# Varying a nanobody against a Treponema CRM domain-containing protein

The target is a CRM domain-containing protein from Treponema.

Target sequence: MIELTSKQRKILERHAQPLNPLAQIGKERFNEEQAAQISRLLDEHELVKVRYNIVRNMAEGENATDLKRELDKLIEQYTNSTHVRTIGNVAVFYRAAKEPENRKFEKELSKA

Starting nanobody, numbered sequentially along the chain: EVQLVESGGGLVQAGGSLRLSCVASGINSIMLLMAWYRQPPGNERDWVATIRIFTTKYADSVKGRFTVSRDNAKNTLYLQMNSLEPEDTATYYCWDGILEIWGQGTLVTVSS

Structure prediction before any mutation:
């Protein structure tokens, strides 16, 4: 995974805004099959929204924000991608295409 | 159908140790949010410990003595209890925060 500057994050956030979520994490929980699905979507789109359909009640001292932050990190690790942002229950992930000629955002990100 | 089954409870002398297990059946996924609670005889159910994806937290009364861990391949949550005291006598329950279900409990009795 790569580190993004604040400016690069804003560029990707702008591109992500009109996208529909293509994957979700629900009560089936997160597993290796779901990670592979997200990874294939990243191969195709580079920028992918994931909806978190989890968690209503929490153990003492817990809140949904803390769990979502850890889920963001877990997905990054399993997909070797970069978390761009999470707003509400929708997280955005980025991974540049393997072949440089297929990269949709690299030119814009490099000028940031 | 997903069920949580606790085991490992029993009678132990003060200063002793026990390891509790909670097996989650009917799923094959990463445990995202789990907790241990206990109910002393004649009292309300008290929070003991929580495990998220990357973080664990403990009630002050058990810090340094109890350790939560898990084996995602076996869908099993553990509670290692060391330096047990009579005040630890309770029925211990595991709880899944995503599914919002409880196990049926396992009794721990710590004698003087």
């Amino acid at each position: 995974m790569i580190e993004l500057t604040s400016k690069q994050r804003k560029i990707l956030e702008r591109h992500a805004q009109p996208l529909n979520p293509l994957a979700q994490i629900g009560k089936e929980r997160f597993n290796e099959e779901q990670a592979a699905q997200i990874s294939r979507l990243l191969d195709e789109h580079e920028l992918v929204k994931v909806r978190y359909n989890i968690v209503r009640n929490m153990a003492e001292g817990e809140n949904a924000t803390d769990l979502k932050r850890e889920l963001d990190k877990l997905i990054e690790q399993y997909t070797n991608s970069t978390h761009v942002r999470t707003i509400g229950n929708v997280a955005v992930f980025y991974r540049a295409a393997k072949e440089p000629e297929n990269r949709k955002f690299e030119k814009e990100l490099s000028k940031a | 159908e997903v069920q949580l089954v606790e085991s490992g409870g029993g009678l132990v002398q003060a200063g002793g140790s026990l390891r509790l297990s909670c097996v989650a059946s009917g799923i094959n996924s990463i445990m995202l949010l789990m907790a241990w609670y206990r109910q002393p005889p004649g009292n309300e159910r008290d929070w003991v410990a929580t495990i998220r994806i990357f973080t664990t937290k403990y009630a002050d009364s058990v810090k340094g003595r109890f350790t939560v861990s898990r084996d995602n391949a076996k869908n099993t949550l553990y509670l290692q209890m060391n330096s047990l005291e009579p005040e630890d006598t309770a029925t211990y329950y595991c709880w899944d925060g995503i599914l919002e279900i409880w196990g049926q409990g396992t009794l721990v009795t710590v004698s003087s």

Nothing here is measured: all structures and effects on binding are a model's predictions.

## Variant 1

With I30N, L33I and F54R, predicted affinity falls sharply. In the parent, the best design so far, binder Ile30 lies against target Phe30, Leu74 and Tyr78, Leu33 touches target Glu62, and Phe54 covers target Glu70, Lys73, Leu74 and Gln77. Polar replacements at 30 and 54 plausibly spoil this packing, but the model cannot place the variant reliably.

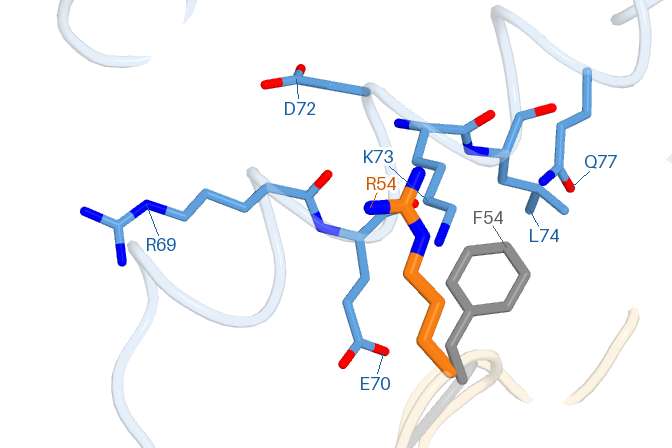
F54R laid onto the parent's pose, with the old side chain gray, the new one orange, and target residues including Glu70, Lys73 and Leu74 blue. Each close-up shows one of several predicted models, with close polar atoms joined by dashes; the description keeps to bonds found in a majority of the models.

## Variant 2

Swapping in I30L, R52Q and T55V makes the nanobody much less likely to bind, by the model. The parent's Arg52 forms salt bridges with target Glu62 and Glu70, and its Thr55 hydrogen-bonds to that same Glu70. Glutamine lacks the charge and valine the hydroxyl, a possible explanation, although no dependable pose emerges.

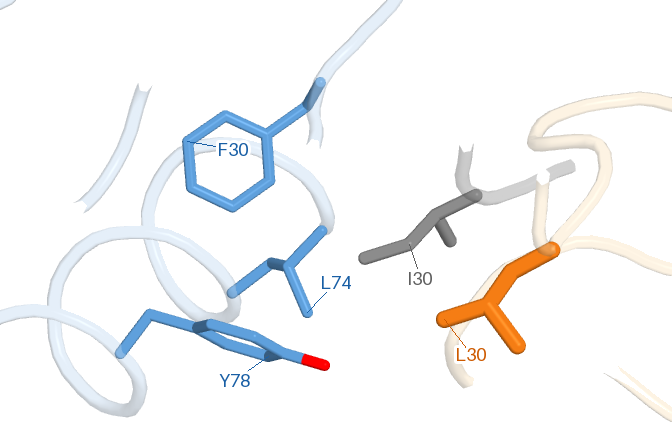
I30L laid onto the parent's pose, beside target Phe30, Leu74 and Tyr78.

## Variant 3

For S29D, R52N and T55H, predicted affinity is far lower. Aspartate might suit target Arg29, which binder Ser29 touches, but the other swaps remove the charge and hydroxyl facing target Glu70. The new contacts are uncertain.

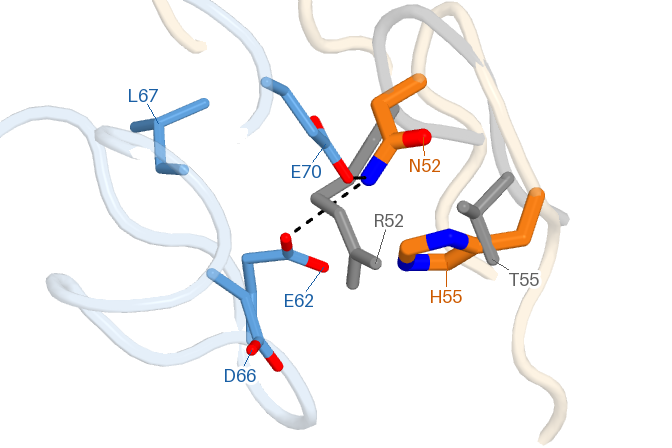
R52N and T55H with target Glu62, Asp66, Leu67 and Glu70.

## Variant 4

Pairing I53V with F54R lowers predicted affinity greatly. The parent's Ile53 nestles among target Leu67, Leu71 and Leu74. Valine may underfill that space, while arginine at 54 may repel target Lys73. Without a reliable pose, both ideas remain inferences.

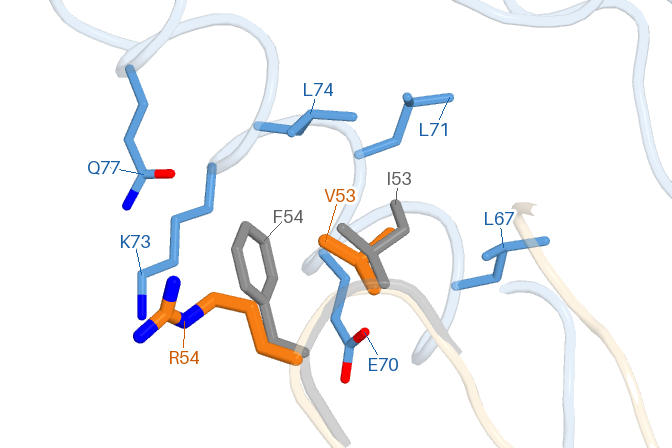
I53V and F54R laid onto the parent's pose, near target Leu67, Leu71, Lys73 and Leu74.

## Variant 5

With I27E and G97N, predicted affinity rises. In CDR3, Gly97 only grazes target Asn57, whereas Asn97 hydrogen-bonds to the backbone of target Asn57 and Ala59 and rests against Met58 and Ala59. Binder Glu100 also gains a salt bridge to target Lys27. Binder Glu27 makes no lasting contact, though the two swaps are not tested separately. This variant becomes the parent.

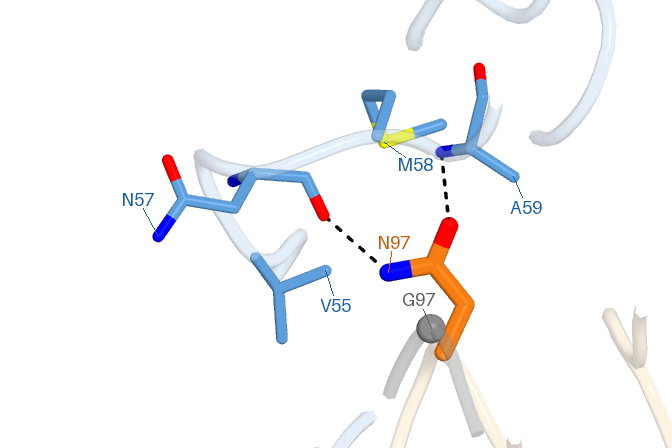
G97N with target Val55, Asn57, Met58 and Ala59.

## Variant 6

After I30F, I53L and N97A, predicted affinity falls steeply. Alanine cannot make asparagine's side-chain hydrogen bonds. Binder positions 30 and 53 stay hydrophobic but change shape, perhaps fitting poorly around target Leu74. The model offers no trustworthy pose to check this.

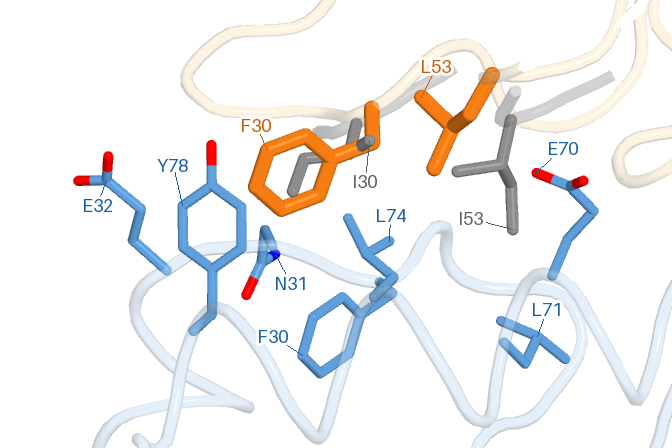
I30F and I53L with target Phe30, Leu71, Leu74 and Tyr78.

## Variant 7

The variant carrying T50G, R52I and L99I is far less likely to bind, by the model. Binder Ile52 touches the same residues as arginine but forms no salt bridges, probably a poor exchange on an acidic surface. Binder Gly50 gives up threonine's contact with target Glu62, and binder Lys57 loses its salt bridge there. Ile99, like the leucine it replaces, touches target Arg29.

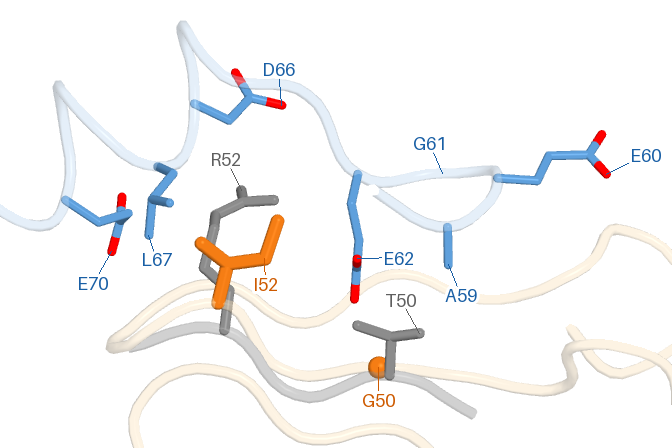
R52I and T50G with target Glu62, Asp66, Leu67 and Glu70.

## Variant 8

With E27T, A35Y and I98G, predicted affinity is higher. Binder Ala35 scarcely reaches target Ala59, but Tyr35 hydrogen-bonds to its backbone and lies against both it and Glu60. Binder Tyr37 also gains a hydrogen bond to target Glu60. Tyrosine's reach may help, though it arrives alongside Thr27, which has no stable contact, and Gly98, which gives up packing against target Gly26. All three swaps carry forward.

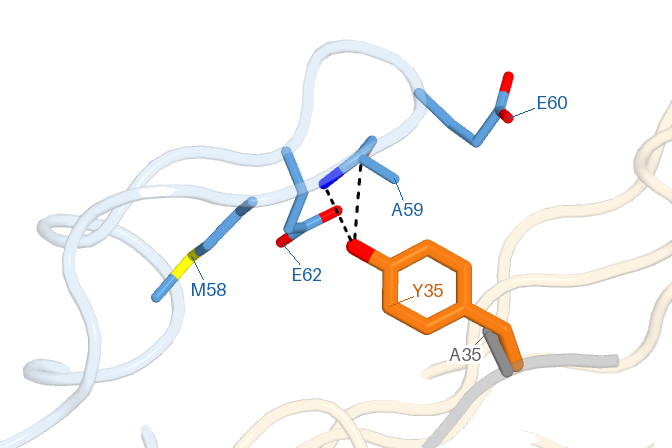
A35Y with target Met58, Ala59, Glu60 and Glu62.

## Variant 9

Introducing N28D, Y35F and T55I leaves predicted affinity much lower. Binder Phe35 and Ile55 still touch target Ala59 and Glu70 respectively, but lack the hydroxyls that hydrogen-bonded to them. Packing alone seems insufficient at one or both sites. Binder residue 28 only brushes target Asn31, before and after.

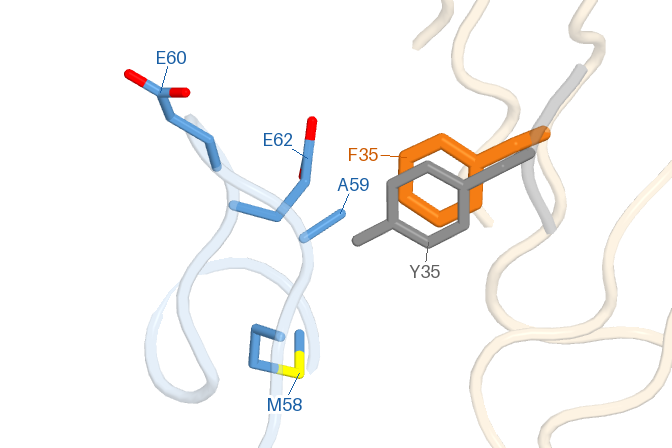
Y35F with target Met58, Ala59, Glu60 and Glu62.

## Variant 10

With I30A, Y35W and T55R, predicted affinity drops a long way. Alanine offers less surface to target Leu74 and Tyr78, while bulky tryptophan and arginine may fail to reproduce the hydrogen bonds to target Ala59 and Glu70. The pose is too uncertain to tell.

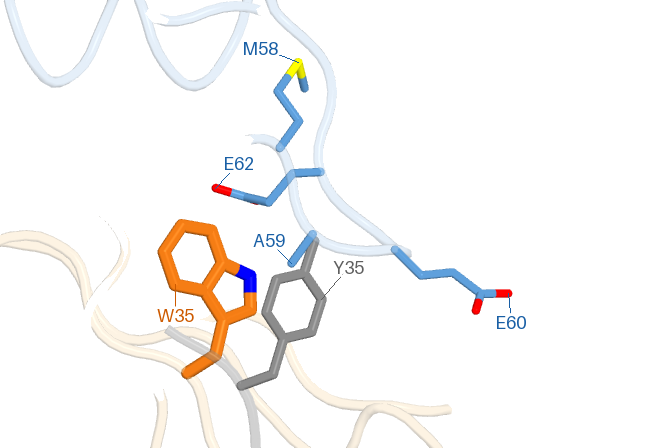
Y35W with target Met58, Ala59, Glu60 and Glu62.

## Variant 11

For T27I and Y35F, predicted affinity is lower. Binder Ile27 gains contact with target Arg29, but Phe35 again loses the hydrogen bond to target Ala59, and binder Tyr37 and Trp47 lose touch with target Glu60. The same losses occur in variant 9, suggesting that the tyrosine hydroxyl helps hold this target loop.

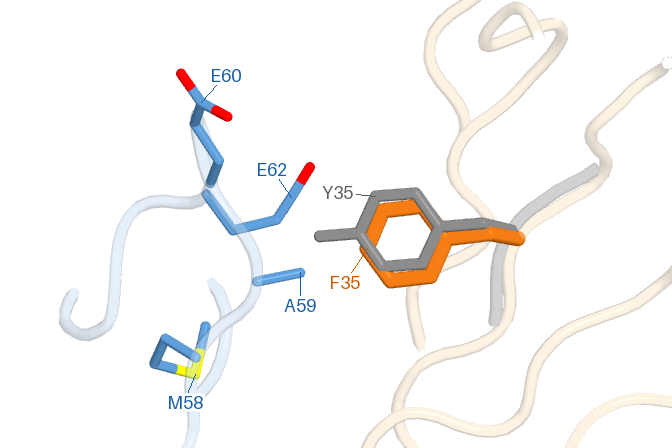
Y35F beside target Ala59, Glu60 and Glu62.

## Variant 12

Together, Y35S and R52G make binding far less likely, by the model. Binder Ser35 has a hydroxyl but appears too short to reach target Ala59, and Gly52 forfeits the salt bridges to target Glu62 and Glu70. The nanobody shifts, and a new salt bridge from its Lys57 to target Asp66 evidently does not compensate.

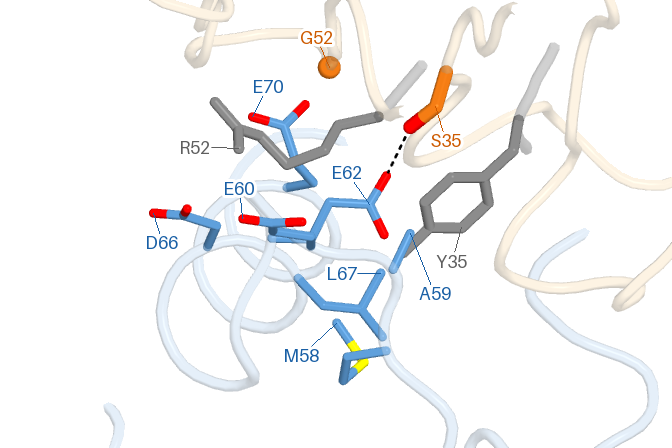
R52G and Y35S with target Ala59, Glu62, Asp66 and Glu70.

## Variant 13

With N28I and F54V, predicted affinity falls heavily. The parent's Asn28 hardly meets the target, whereas its Phe54 spans a target helix from Glu70 to Gln77. Losing that broad ring is a plausible cause, though the variant cannot be placed with confidence.

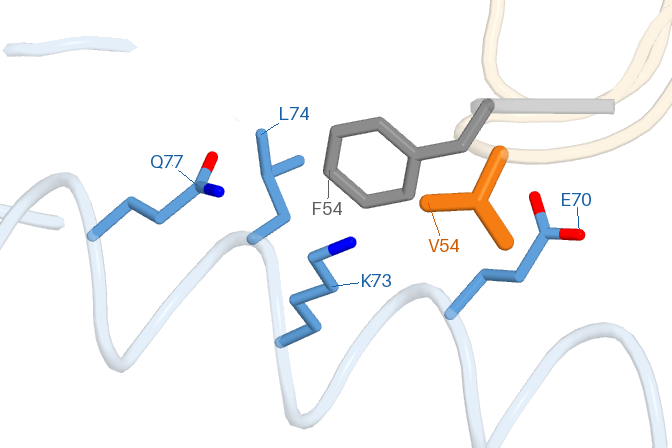
F54V laid onto the parent's pose, beside target Glu70, Lys73, Leu74 and Gln77.

## Variant 14

The swaps I53K and L99H give a far lower predicted affinity. In the parent's arrangement, binder Lys53 would bring a charge among target Leu67, Leu71 and Leu74, which is usually costly. His99 replaces a leucine touching target Glu28. The model settles on no clear pose.

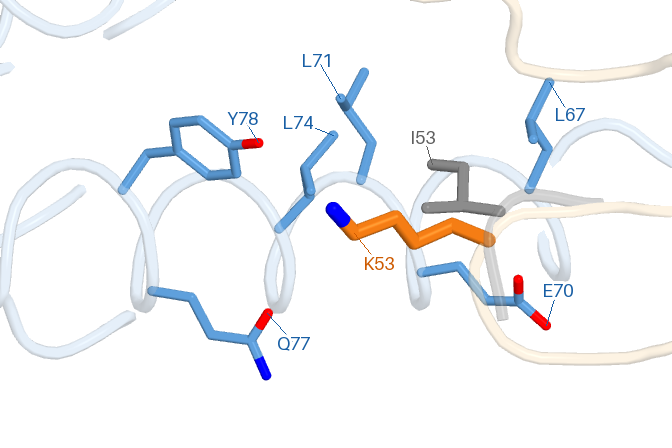
I53K laid onto the parent's pose, near target Leu67, Leu71 and Leu74.

## Variant 15

With S29G, R52K and N97G, the nanobody is more likely to bind, by the model. Binder Lys52 keeps the positive charge but pairs with target Asp66 instead of Glu62 and Glu70. Binder Asn97 makes only glancing contacts in this parent, and the restored glycine hydrogen-bonds through its backbone to target Asn57. Binder Gly29 loses serine's hydrogen bond to target Asn31, while binder Leu32 gains packing against target Ile54 and Leu71. These trades single out no one cause, and all three swaps enter the parent.

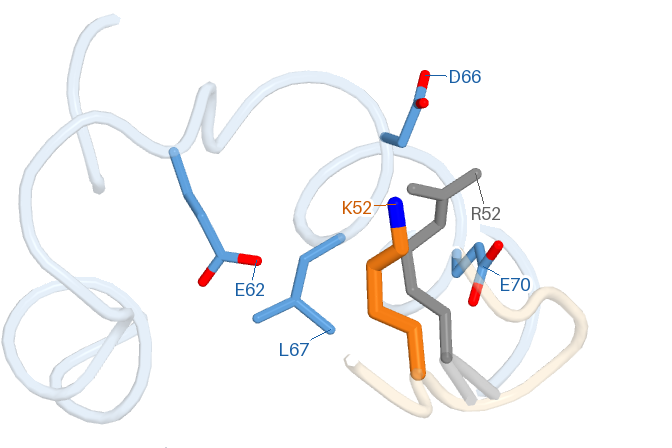
R52K with target Glu62, Asp66, Leu67 and Glu70.

## Variant 16

After I30G and K52L, predicted affinity falls. Binder Gly30 loses the backbone hydrogen bond to target Phe30 and the packing against Phe30 and Tyr78. Binder Leu52 still touches target Asp66 but cannot pair with its charge. Binder Lys57 takes over that salt bridge, perhaps softening the loss.

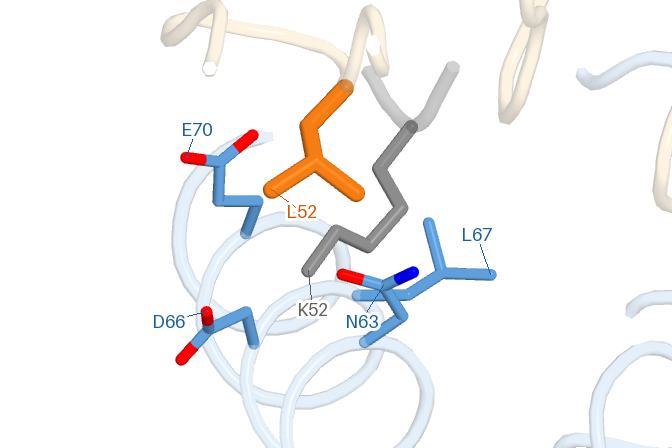
K52L with target Asn63, Asp66, Leu67 and Glu70.

## What the predictions favor

Variant 15 is the best design, with predicted affinity far higher than the start and a confidently modelled interface. Its net swaps are I27T, S29G, A35Y, R52K and I98G.

Final sequence: EVQLVESGGGLVQAGGSLRLSCVASGTNGIMLLMYWYRQPPGNERDWVATIKIFTTKYADSVKGRFTVSRDNAKNTLYLQMNSLEPEDTATYYCWDGGLEIWGQGTLVTVSS

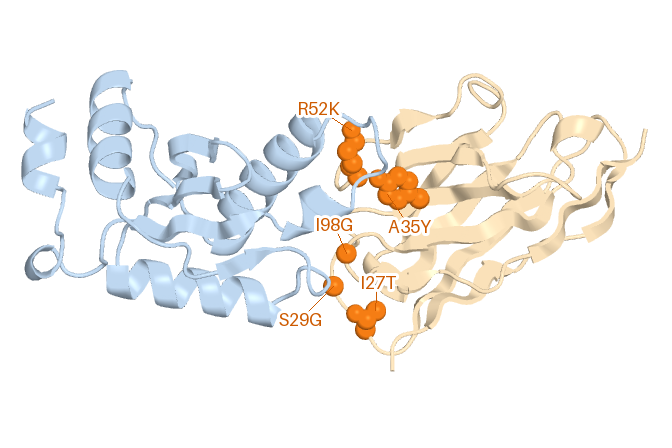
The final complex, with the target pale blue, the binder pale orange and side chains that differ from the start as orange spheres.

Because every variant combines swaps, preferences at single positions are inferred. The predictions favor hydrophobic side chains of the original shapes at three binder positions: Ile30 against target Phe30 and Tyr78, Ile53 among the target's helical leucines, and Phe54 along the same helix. Binder Leu32 and Leu33 extend this packing.

The polar surface favors a positive residue at binder position 52, facing the acidic patch of target Glu62, Asp66 and Glu70. It also favors well-placed hydroxyls, with binder Tyr35 reaching the backbone of target Ala59 and binder Thr55 meeting target Glu70. In CDR3, Asp96, never varied, pairs with target Arg29, and the backbone of Gly97 bonds to target Asn57.

The changes to avoid, by the model, are neutralizing position 52, replacing Tyr35 or Thr55, and shrinking, reshaping or adding polarity to the side chains at 30, 53 and 54.